# Substitutions in a minibinder against a CtsR N-terminal HTH domain-containing protein

The target was a CtsR N-terminal HTH domain-containing protein from Acidaminococcaceae.

Target sequence: MRNIADVIEQFIISELFANDEDSINVKRSQLAEKLSCAPSQITYTLTTRFTPDKGFEVESKRGNGGFIRIVRLPQERTPKKLSLPPQIESAEGMVDALVEHRMITMREGRLLSYFLSFLGDHVTEKDKEKMIVSAYQSLTKGA

Starting binder sequence: PSISEQFEDIKERIEEVKDDPDLKEKAEELQEDIDDIMDEEDPHDVKNGIGALMLKIGFVFERNGGKHAEEAEELGHDLKNILDEVSEREQ

Folding the sequences together gives this model.
């Protein structure tokens, strides 16, 4: 079974990013019930995985029945050095990985996937992957 | 219109984006990329150049909260038309 913190993180990410929302409000007890975990494990995940240096802010509202607000902070548009998992074998997989690692926004990923569909069979998958890397690297320098 | 005329039209539309100071330098780079593609003689290199240009436009124009996202989509479609035309001449 996966680490419960991973399950909690994936659920919150899915709810927050699937609809391109800047924030969500959750009740700790409801989330713990839905994911079959202890409320303390929700708190642990929020304090370790949803921090400002990872692009999030967590707000707890006092006296409000344990509601917490998870805010997606504006992502920096300056690209980091590209570092991708090995075994990416498709251009669509590479875009998905960039979004998952927060190297690009979900909206950027959707547009890239749309343009990749235009390339079809005119361009090999290997060349598509090279194009994605080159385009990403150009964001920082313009050279 | 010829392929060259289609590329020149795209360069002119990119020129208009330079009014946004956040995009000016990147827009100049895109125009240089177009000039490089227009100098390519190998259709394989032309097609790969068009693909790279599409992806760069996607990144560059989606910034600023997506202010230029509609223009990015229009440019992408126009580049697709050139890509298709280049591919047809190979066959």
């Amino acid at each position: 079974m996966r680490n419960i913190a991973d399950v909690i993180e994936q659920f919150i990410i899915s709810e927050l990013f699937a609809n391109d929302e800047d924030s969500i409000n959750v009740k700790r007890s409801q989330l713990a019930e839905k994911l079959s975990c202890a409320p303390s494990q929700i708190t642990y995940t929020l304090t370790t995985r949803f921090t400002p240096d990872k692009g999030f802010e967590v707000e707890s509202k006092r006296g409000n029945g344990g509601f917490i607000r998870i805010v997606r902070l504006p992502q920096e548009r300056t690209p980091k050095k590209l570092s991708l998992p090995p075994q990416i074998e498709s251009a669509e997989g590479m875009v998905d990985a960039l979004v998952e690692h927060r190297m690009i926004t979900m909206r950027e990923g959707r547009l890239l996937s749309y343009f990749l569909s235009f390339l079809g069979d005119h361009v090999t998958e290997k060349d598509k992957e090279k194009m994605i890397v080159s385009a990403y690297q150009s964001l920082t320098k313009g050279a | 219109p010829s392929i060259s005329e289609q590329f020149e039209d795209i360069k002119e539309r990119i020129e208009e984006v330079k009014d946004d100071p956040d995009l000016k330098e990147k827009a100049e780079e895109l125009q240089e990329d177009i000039d490089d593609i227009m100098d390519e003689e190998d259709p394989h290199d032309v097609k790969n150049g068009i693909g790279a240009l599409m992806l760069k436009i996607g990144f560059v124009f989606e910034r600023n909260g997506g202010k230029h996202a509609e223009e990015a989509e229009e440019l992408g479609h126009d580049l697709k038309n050139i890509l298709d035309e280049v591919s047809e001449r190979e066959q």

All structures and binding effects described here were computed rather than measured.

## Asn64 to Gln and Ser87 to Asp

In the variant combining Asn64 to Gln with Ser87 to Asp, the predicted interaction with the target was weakened. Ser87, in the binder's fourth helix, had hydrogen-bonded to target His122, whereas Asp only rested against it. In the preceding loop, Asn64 had grazed target Arg77, and Gln made no lasting contact. The lost hydrogen bond is a plausible cause, but the substitutions were not tested separately.

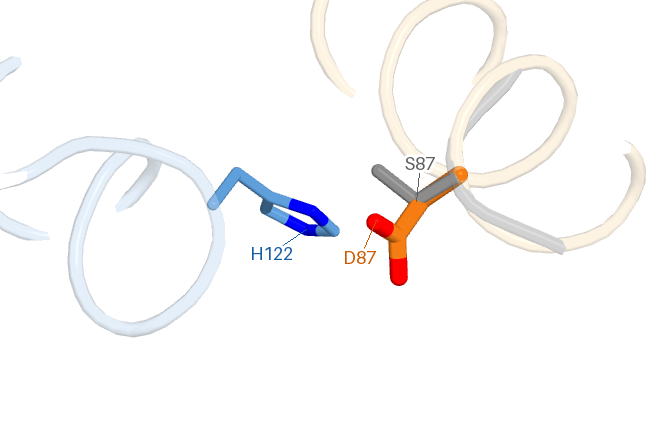
Ser87 to Asp beside target His122, with the old binder overlaid on the new pose, the old side chain gray, the new one orange and the target's residues blue. Dashes in these pictures mark polar contacts in a single prediction; a bond that most other predictions lack is treated as absent in the text.

## Arg63 to His

The Arg63 to His substitution reduced predicted affinity. From the binder's third helix, Arg63 had formed a salt bridge with target Glu108 and lain against Leu139, though it also sat near the like charge of target Arg77. Histidine, shorter and mostly uncharged, kept only the Leu139 contact. Losing Glu108 may have mattered in this setting.

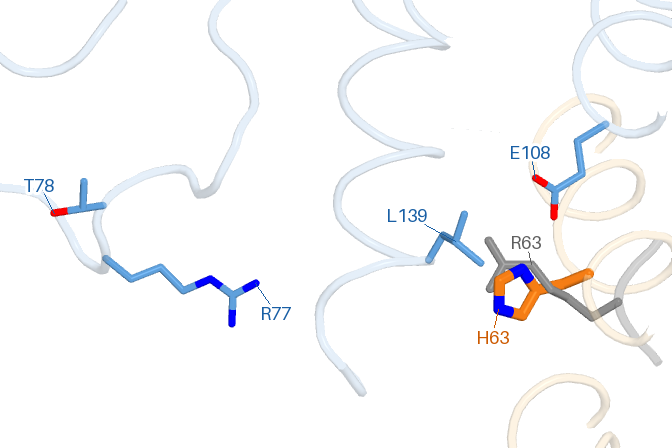
Arg63 to His, with target Arg77, Thr78, Glu108 and Leu139.

## Glu62 to His

Following Glu62 to His, the modelled complex was less stable. Glu62, also in the third helix, had lain against target Arg107 and Glu108, forming a salt bridge with the arginine. Histidine touched both and reached target Leu111, but offered no negative charge. The added contact apparently did not repay the lost ion pair.

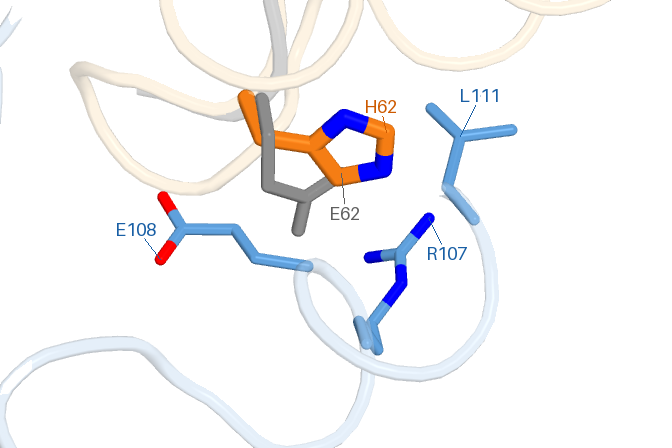
Glu62 to His, with target Arg107, Glu108 and Leu111 and the old binder overlaid on the new pose.

## Gly76 to Leu

The Gly76 to Leu form of the binder was predicted to grip the target far less tightly, and no reliable bound arrangement emerged. Gly76, in the fourth helix, had just brushed target Phe115 and Phe118. Glycine's lack of a side chain lets helices approach closely, so leucine probably had no room against these rings.

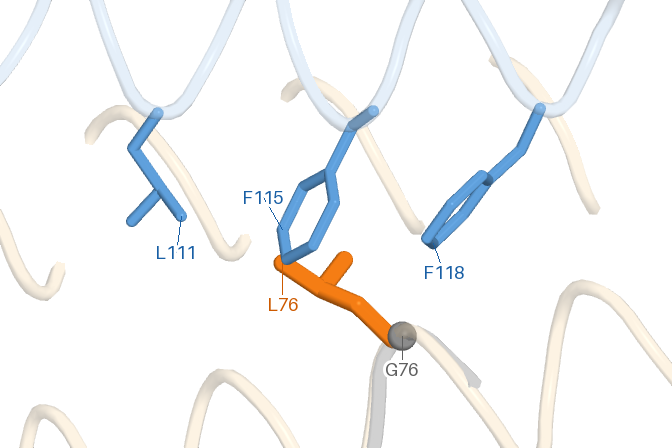
Gly76 to Leu overlaid on the parent's pose, with target Leu111, Phe115 and Phe118.

## Lys47 to Ala

In the Lys47 to Ala variant, the predicted interaction was essentially preserved. This third-helix lysine had only skimmed target His122 and Val123, and alanine still skimmed Val123. Its length and charge seemed to contribute little, and the parent sequence was retained.

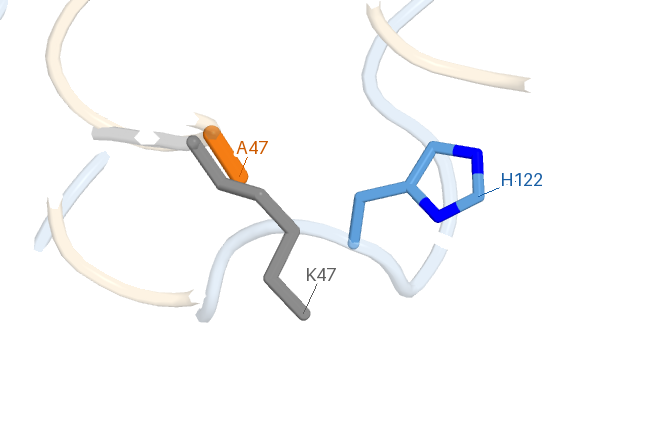
Lys47 to Ala, with target His122.

## Lys80 to Gly

The Lys80 to Gly substitution sharply reduced predicted affinity, leaving no trustworthy model of the complex. Lys80, in the fourth helix, had rested on target Phe118. Although lysine ends in a charge, its hydrocarbon stem can cover an aromatic ring. Glycine removed that stem and may also have loosened the helix.

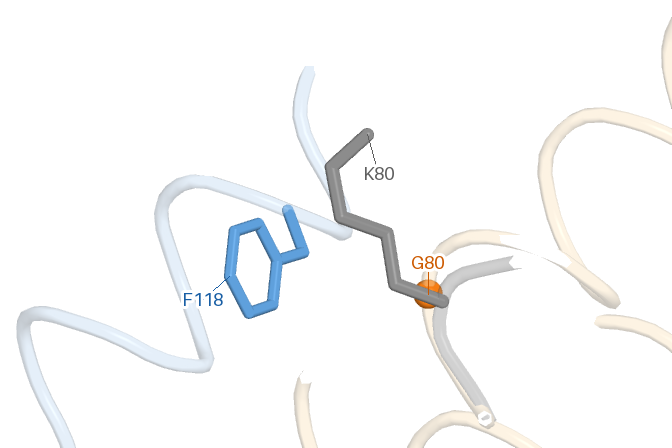
Lys80 to Gly, with target Phe118.

## Ala52 to Pro and Gly65 to Ile

Following Ala52 to Pro and Gly65 to Ile, the modelled complex was much less stable. Proline pressed on target Met131, which alanine had only grazed, while loop residue 65 lost its faint contact with target Arg107. Binder Glu62 reached target Leu111, but binder Asn48 lost its hold on target Asp127 and Met131, including the hydrogen bond to Asp127.

Proline cannot donate a backbone hydrogen bond and may have distorted the third helix a turn from Asn48. Isoleucine could equally have strained a loop suited to glycine, so neither can be singled out.

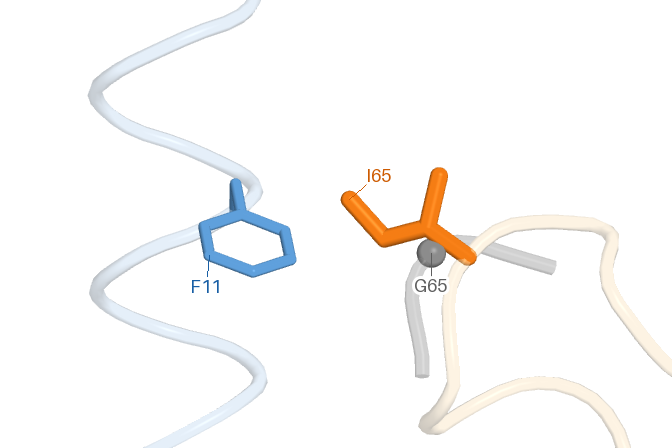
Gly65 to Ile, with target Phe11 and the old binder overlaid on the new pose.

## His77 to Gln

The His77 to Gln form of the binder was expected to grip the target about as tightly as before. Like histidine, glutamine at this fourth-helix position hydrogen-bonded to target Tyr114 and lay against Phe118. A polar group with similar reach apparently sufficed. The parent sequence kept His77.

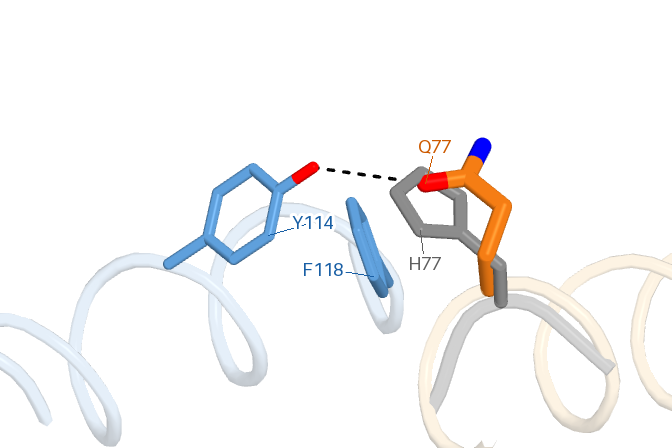
Binder His77 to Gln, with target Tyr114 and Phe118.

## Leu83 to Arg

In the Leu83 to Arg variant, the predicted interaction was greatly weakened, and the binder could not be placed with confidence. Leu83, in the fourth helix, had nestled against target Leu119 and His122. Arginine probably fitted poorly because it brought a long, charged side chain to a largely nonpolar contact, where shedding water is costly.

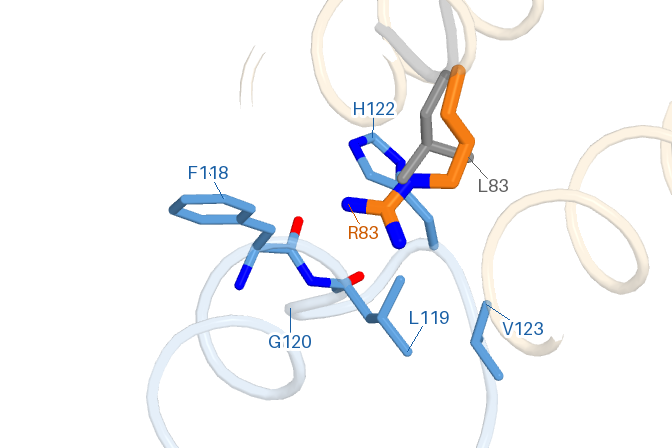
Leu83 to Arg overlaid on the parent's pose, with target Phe118, Leu119, Gly120, His122 and Val123.

## Arg63 to Asp

The Arg63 to Asp substitution lowered predicted affinity. Reversing the charge swapped partners: aspartate formed a salt bridge with target Arg77, but faced the like charge of Glu108 and no longer touched Leu139. New contacts appeared elsewhere, from binder Phe59 to target Glu108, binder Glu73 to target Tyr114, and the binder's Gly65 backbone to target Arg107. These apparently did not offset the repulsion and lost packing.

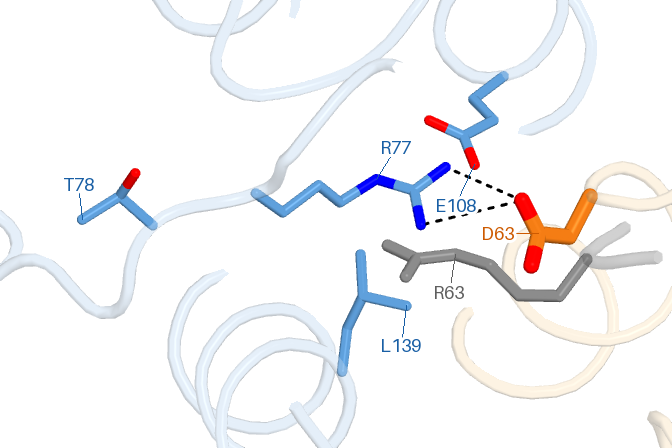
Arg63 to Asp, with target Arg77, Thr78, Glu108 and Leu139.

## Lys56 to Arg and Glu62 to Asp

Following Lys56 to Arg and Glu62 to Asp, both in the third helix, the computed complex was less stable. Arg56 met target Ala135 as lysine had, and Asp62 kept the salt bridge to target Arg107 while adding contact with Leu111. Binder His77 settled against target Tyr114, and binder Asn48 lost some packing with target Asp127. These small shifts do not clearly explain the result, but conserving both charges was not enough.

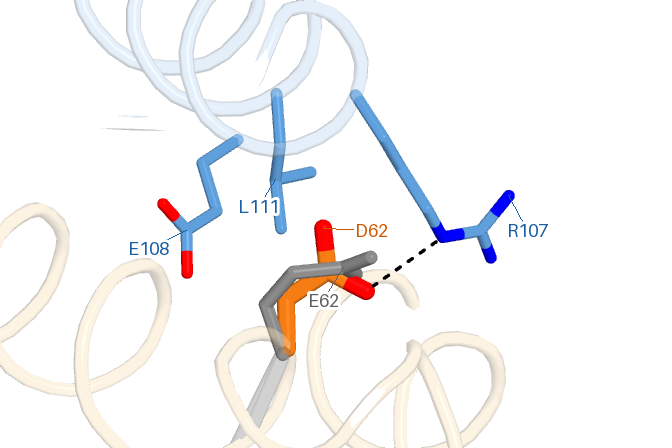
Glu62 to Asp, with target Arg107, Glu108 and Leu111.

## Ala52 to Leu

The Ala52 to Leu form of the binder was predicted to grip the target more tightly. Where alanine had scarcely reached target Met131, leucine lay across Met131, Ser134 and Ala135. It likely filled vacant space along this target helix, and unlike proline it suits a helical backbone. This variant became the parent sequence.

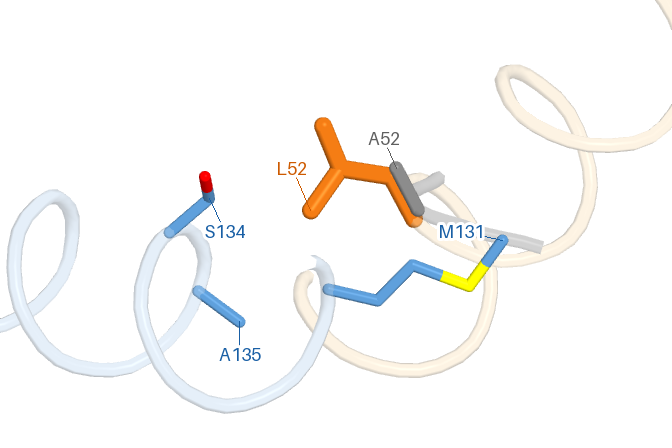
Ala52 to Leu, with target Met131, Ser134 and Ala135.

## Phe59 to Leu

In the Phe59 to Leu variant, the predicted interaction was strengthened. From the third helix, Phe59 had contacted target Ile104, Leu112, Ala135, Tyr136 and Leu139. Leucine gave up Ile104 and Tyr136, kept the others and added Glu108. The contacts alone do not explain the gain, though a smaller, more adaptable hydrophobic side chain may have seated more comfortably. Leu59 joined Leu52 in the parent sequence.

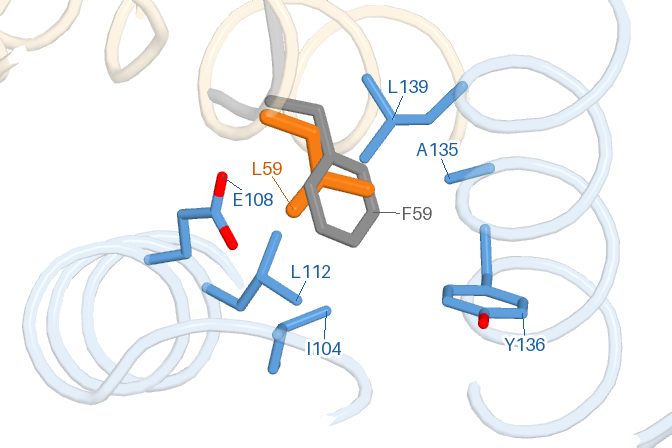
Phe59 to Leu, with target Ile104, Glu108, Leu112, Ala135, Tyr136 and Leu139.

## Lys80 to Phe

The Lys80 to Phe substitution markedly reduced predicted affinity. Phenylalanine kept the contact with target Phe118 and added His122. However, binder Leu83 came away from target Leu119, and binder Asp84 lost its hydrogen bond to target His122. The rigid ring may have displaced this stretch of helix. Together with the glycine variant, this suggested that position 80 needed a side chain, but a slender, flexible one.

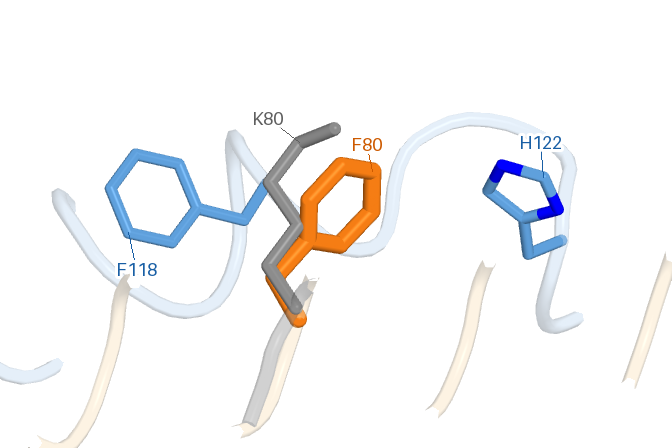
Lys80 to Phe, with target Phe118 and His122 and the old binder overlaid on the new pose.

## Ala69 to Val and Glu73 to Leu

Following Ala69 to Val and Glu73 to Leu, both in the fourth helix, the modelled complex was more stable. Valine, like alanine, only brushed target Arg107. Glu73 had made glancing contact with target Leu111 and Phe115, whereas leucine settled against both and against Tyr114. Binder Glu62 meanwhile lost a contact with Leu111.

Replacing a charge beside this hydrophobic patch is a plausible explanation, although neither substitution was tested alone. Both entered the parent sequence.

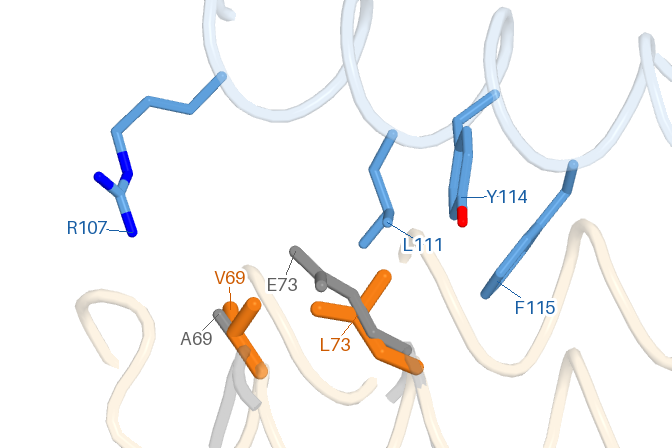
Glu73 to Leu and Ala69 to Val, with target Arg107, Leu111, Tyr114 and Phe115.

## Glu32 to Gln and Gly66 to Pro

The binder carrying Glu32 to Gln and Gly66 to Pro was expected to grip the target about as tightly as its parent. Position 32, in the second helix, had no persistent target contact with either residue, and loop residue 66 lost its slight touch on target Arg107. Binder Lys56 reached target Ser138, and binder Arg63 regained the salt bridge to target Glu108, which the parent by then lacked. These brought no net benefit, and neither substitution was kept.

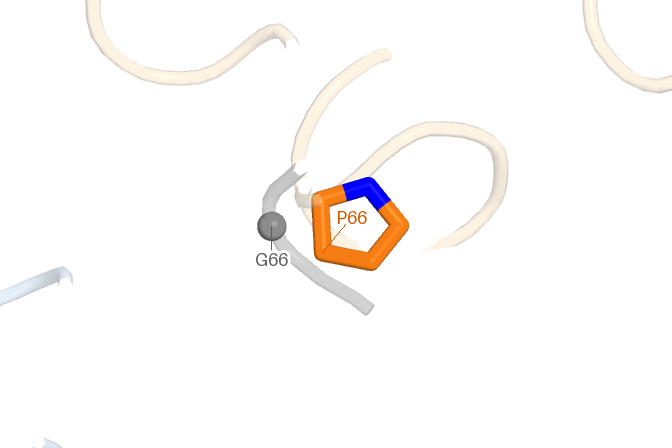
Gly66 to Pro, with the old binder overlaid on the new pose and no target residue near enough to draw.

## Arg63 to His in the updated parent sequence

In this Arg63 to His variant, the predicted interaction was largely preserved. Arginine had rested on target Leu139, while histidine only grazed Glu108, and binder Lys26 gained a hydrogen bond to the backbone of target Lys141. The same substitution had been unfavorable earlier, but this parent had no salt bridge at position 63 to lose, which may explain the difference. Arg63 was retained.

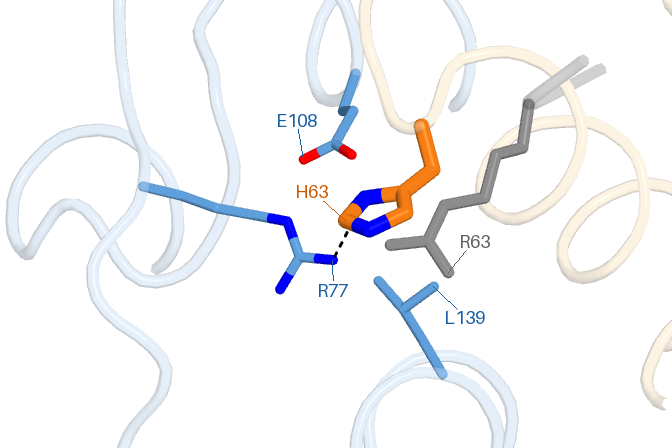
Arg63 to His, with target Arg77, Glu108 and Leu139.

## Glu41 to Thr and Gly66 to Pro

The Glu41 to Thr and Gly66 to Pro substitutions were together roughly neutral for predicted affinity. Neither loop position held the target afterwards, and only Gly66 had grazed it before, at Arg107. Binder Arg63 again paired with target Glu108 and also hydrogen-bonded to the backbone of target Met103. Once more, extra contacts from this arginine came without an overall gain, and the parent sequence stood.

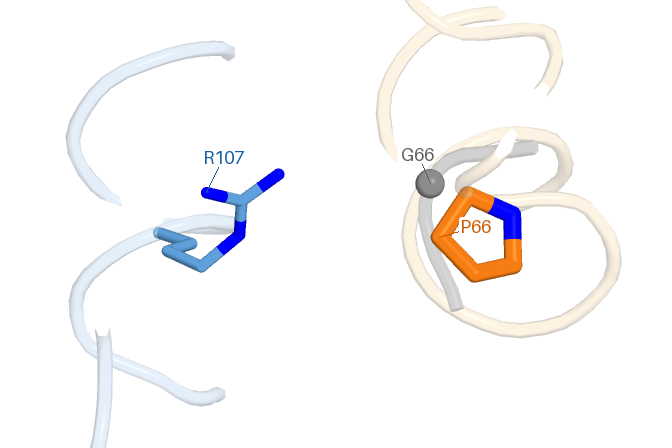
Gly66 to Pro, with target Arg107.

## The final design and what the target favors

The best design carried Ala52 to Leu, Phe59 to Leu, Ala69 to Val and Glu73 to Leu. Its interface was modelled with confidence, and it was predicted to bind far better than the starting binder.

Final binder sequence: PSISEQFEDIKERIEEVKDDPDLKEKAEELQEDIDDIMDEEDPHDVKNGIGLLMLKIGLVFERNGGKHVEEALELGHDLKNILDEVSEREQ

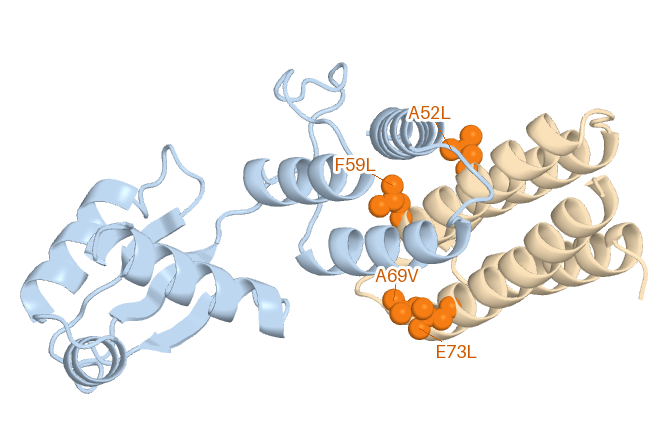
The final complex, with the target pale blue, the binder pale orange and side chains that differ from the start as orange spheres.

The predictions favor a hydrophobic interface built from the binder's third and fourth helices. Leucine suits position 52 against target Met131 and Ala135, position 59 against target Leu112 and Leu139, and position 83 against target Leu119. Leu73, introduced with Val69, covers target Leu111, Tyr114 and Phe115. Binder Met54 and Leu55, never varied, complete the core, with the former against target Phe115, Phe118 and Leu119 and the latter against target Leu112, Leu116, Met131 and Ile132.

Around this core, the predictions favor glutamate at binder position 62 for target Arg107, histidine or glutamine at 77 for target Tyr114, and lysine at 80 for target Phe118. Hydrogen bonds also run from binder Asn48 to target Asp127, binder Ser87 to target His122, and binder Lys26 to the backbone of target Ser138, though their individual worth was not isolated. Arginine at 63 is a reasonable choice whose advantage depends on context.

The predictions argue against bulk at Gly76, glycine or phenylalanine at 80, arginine at 83, histidine at 62 and aspartate at 63. Proline at 52 combined with isoleucine at 65 is also best avoided. Overall, they favor well-fitted hydrophobic side chains that leave neighboring contacts intact, rather than simply larger residues or more contacts.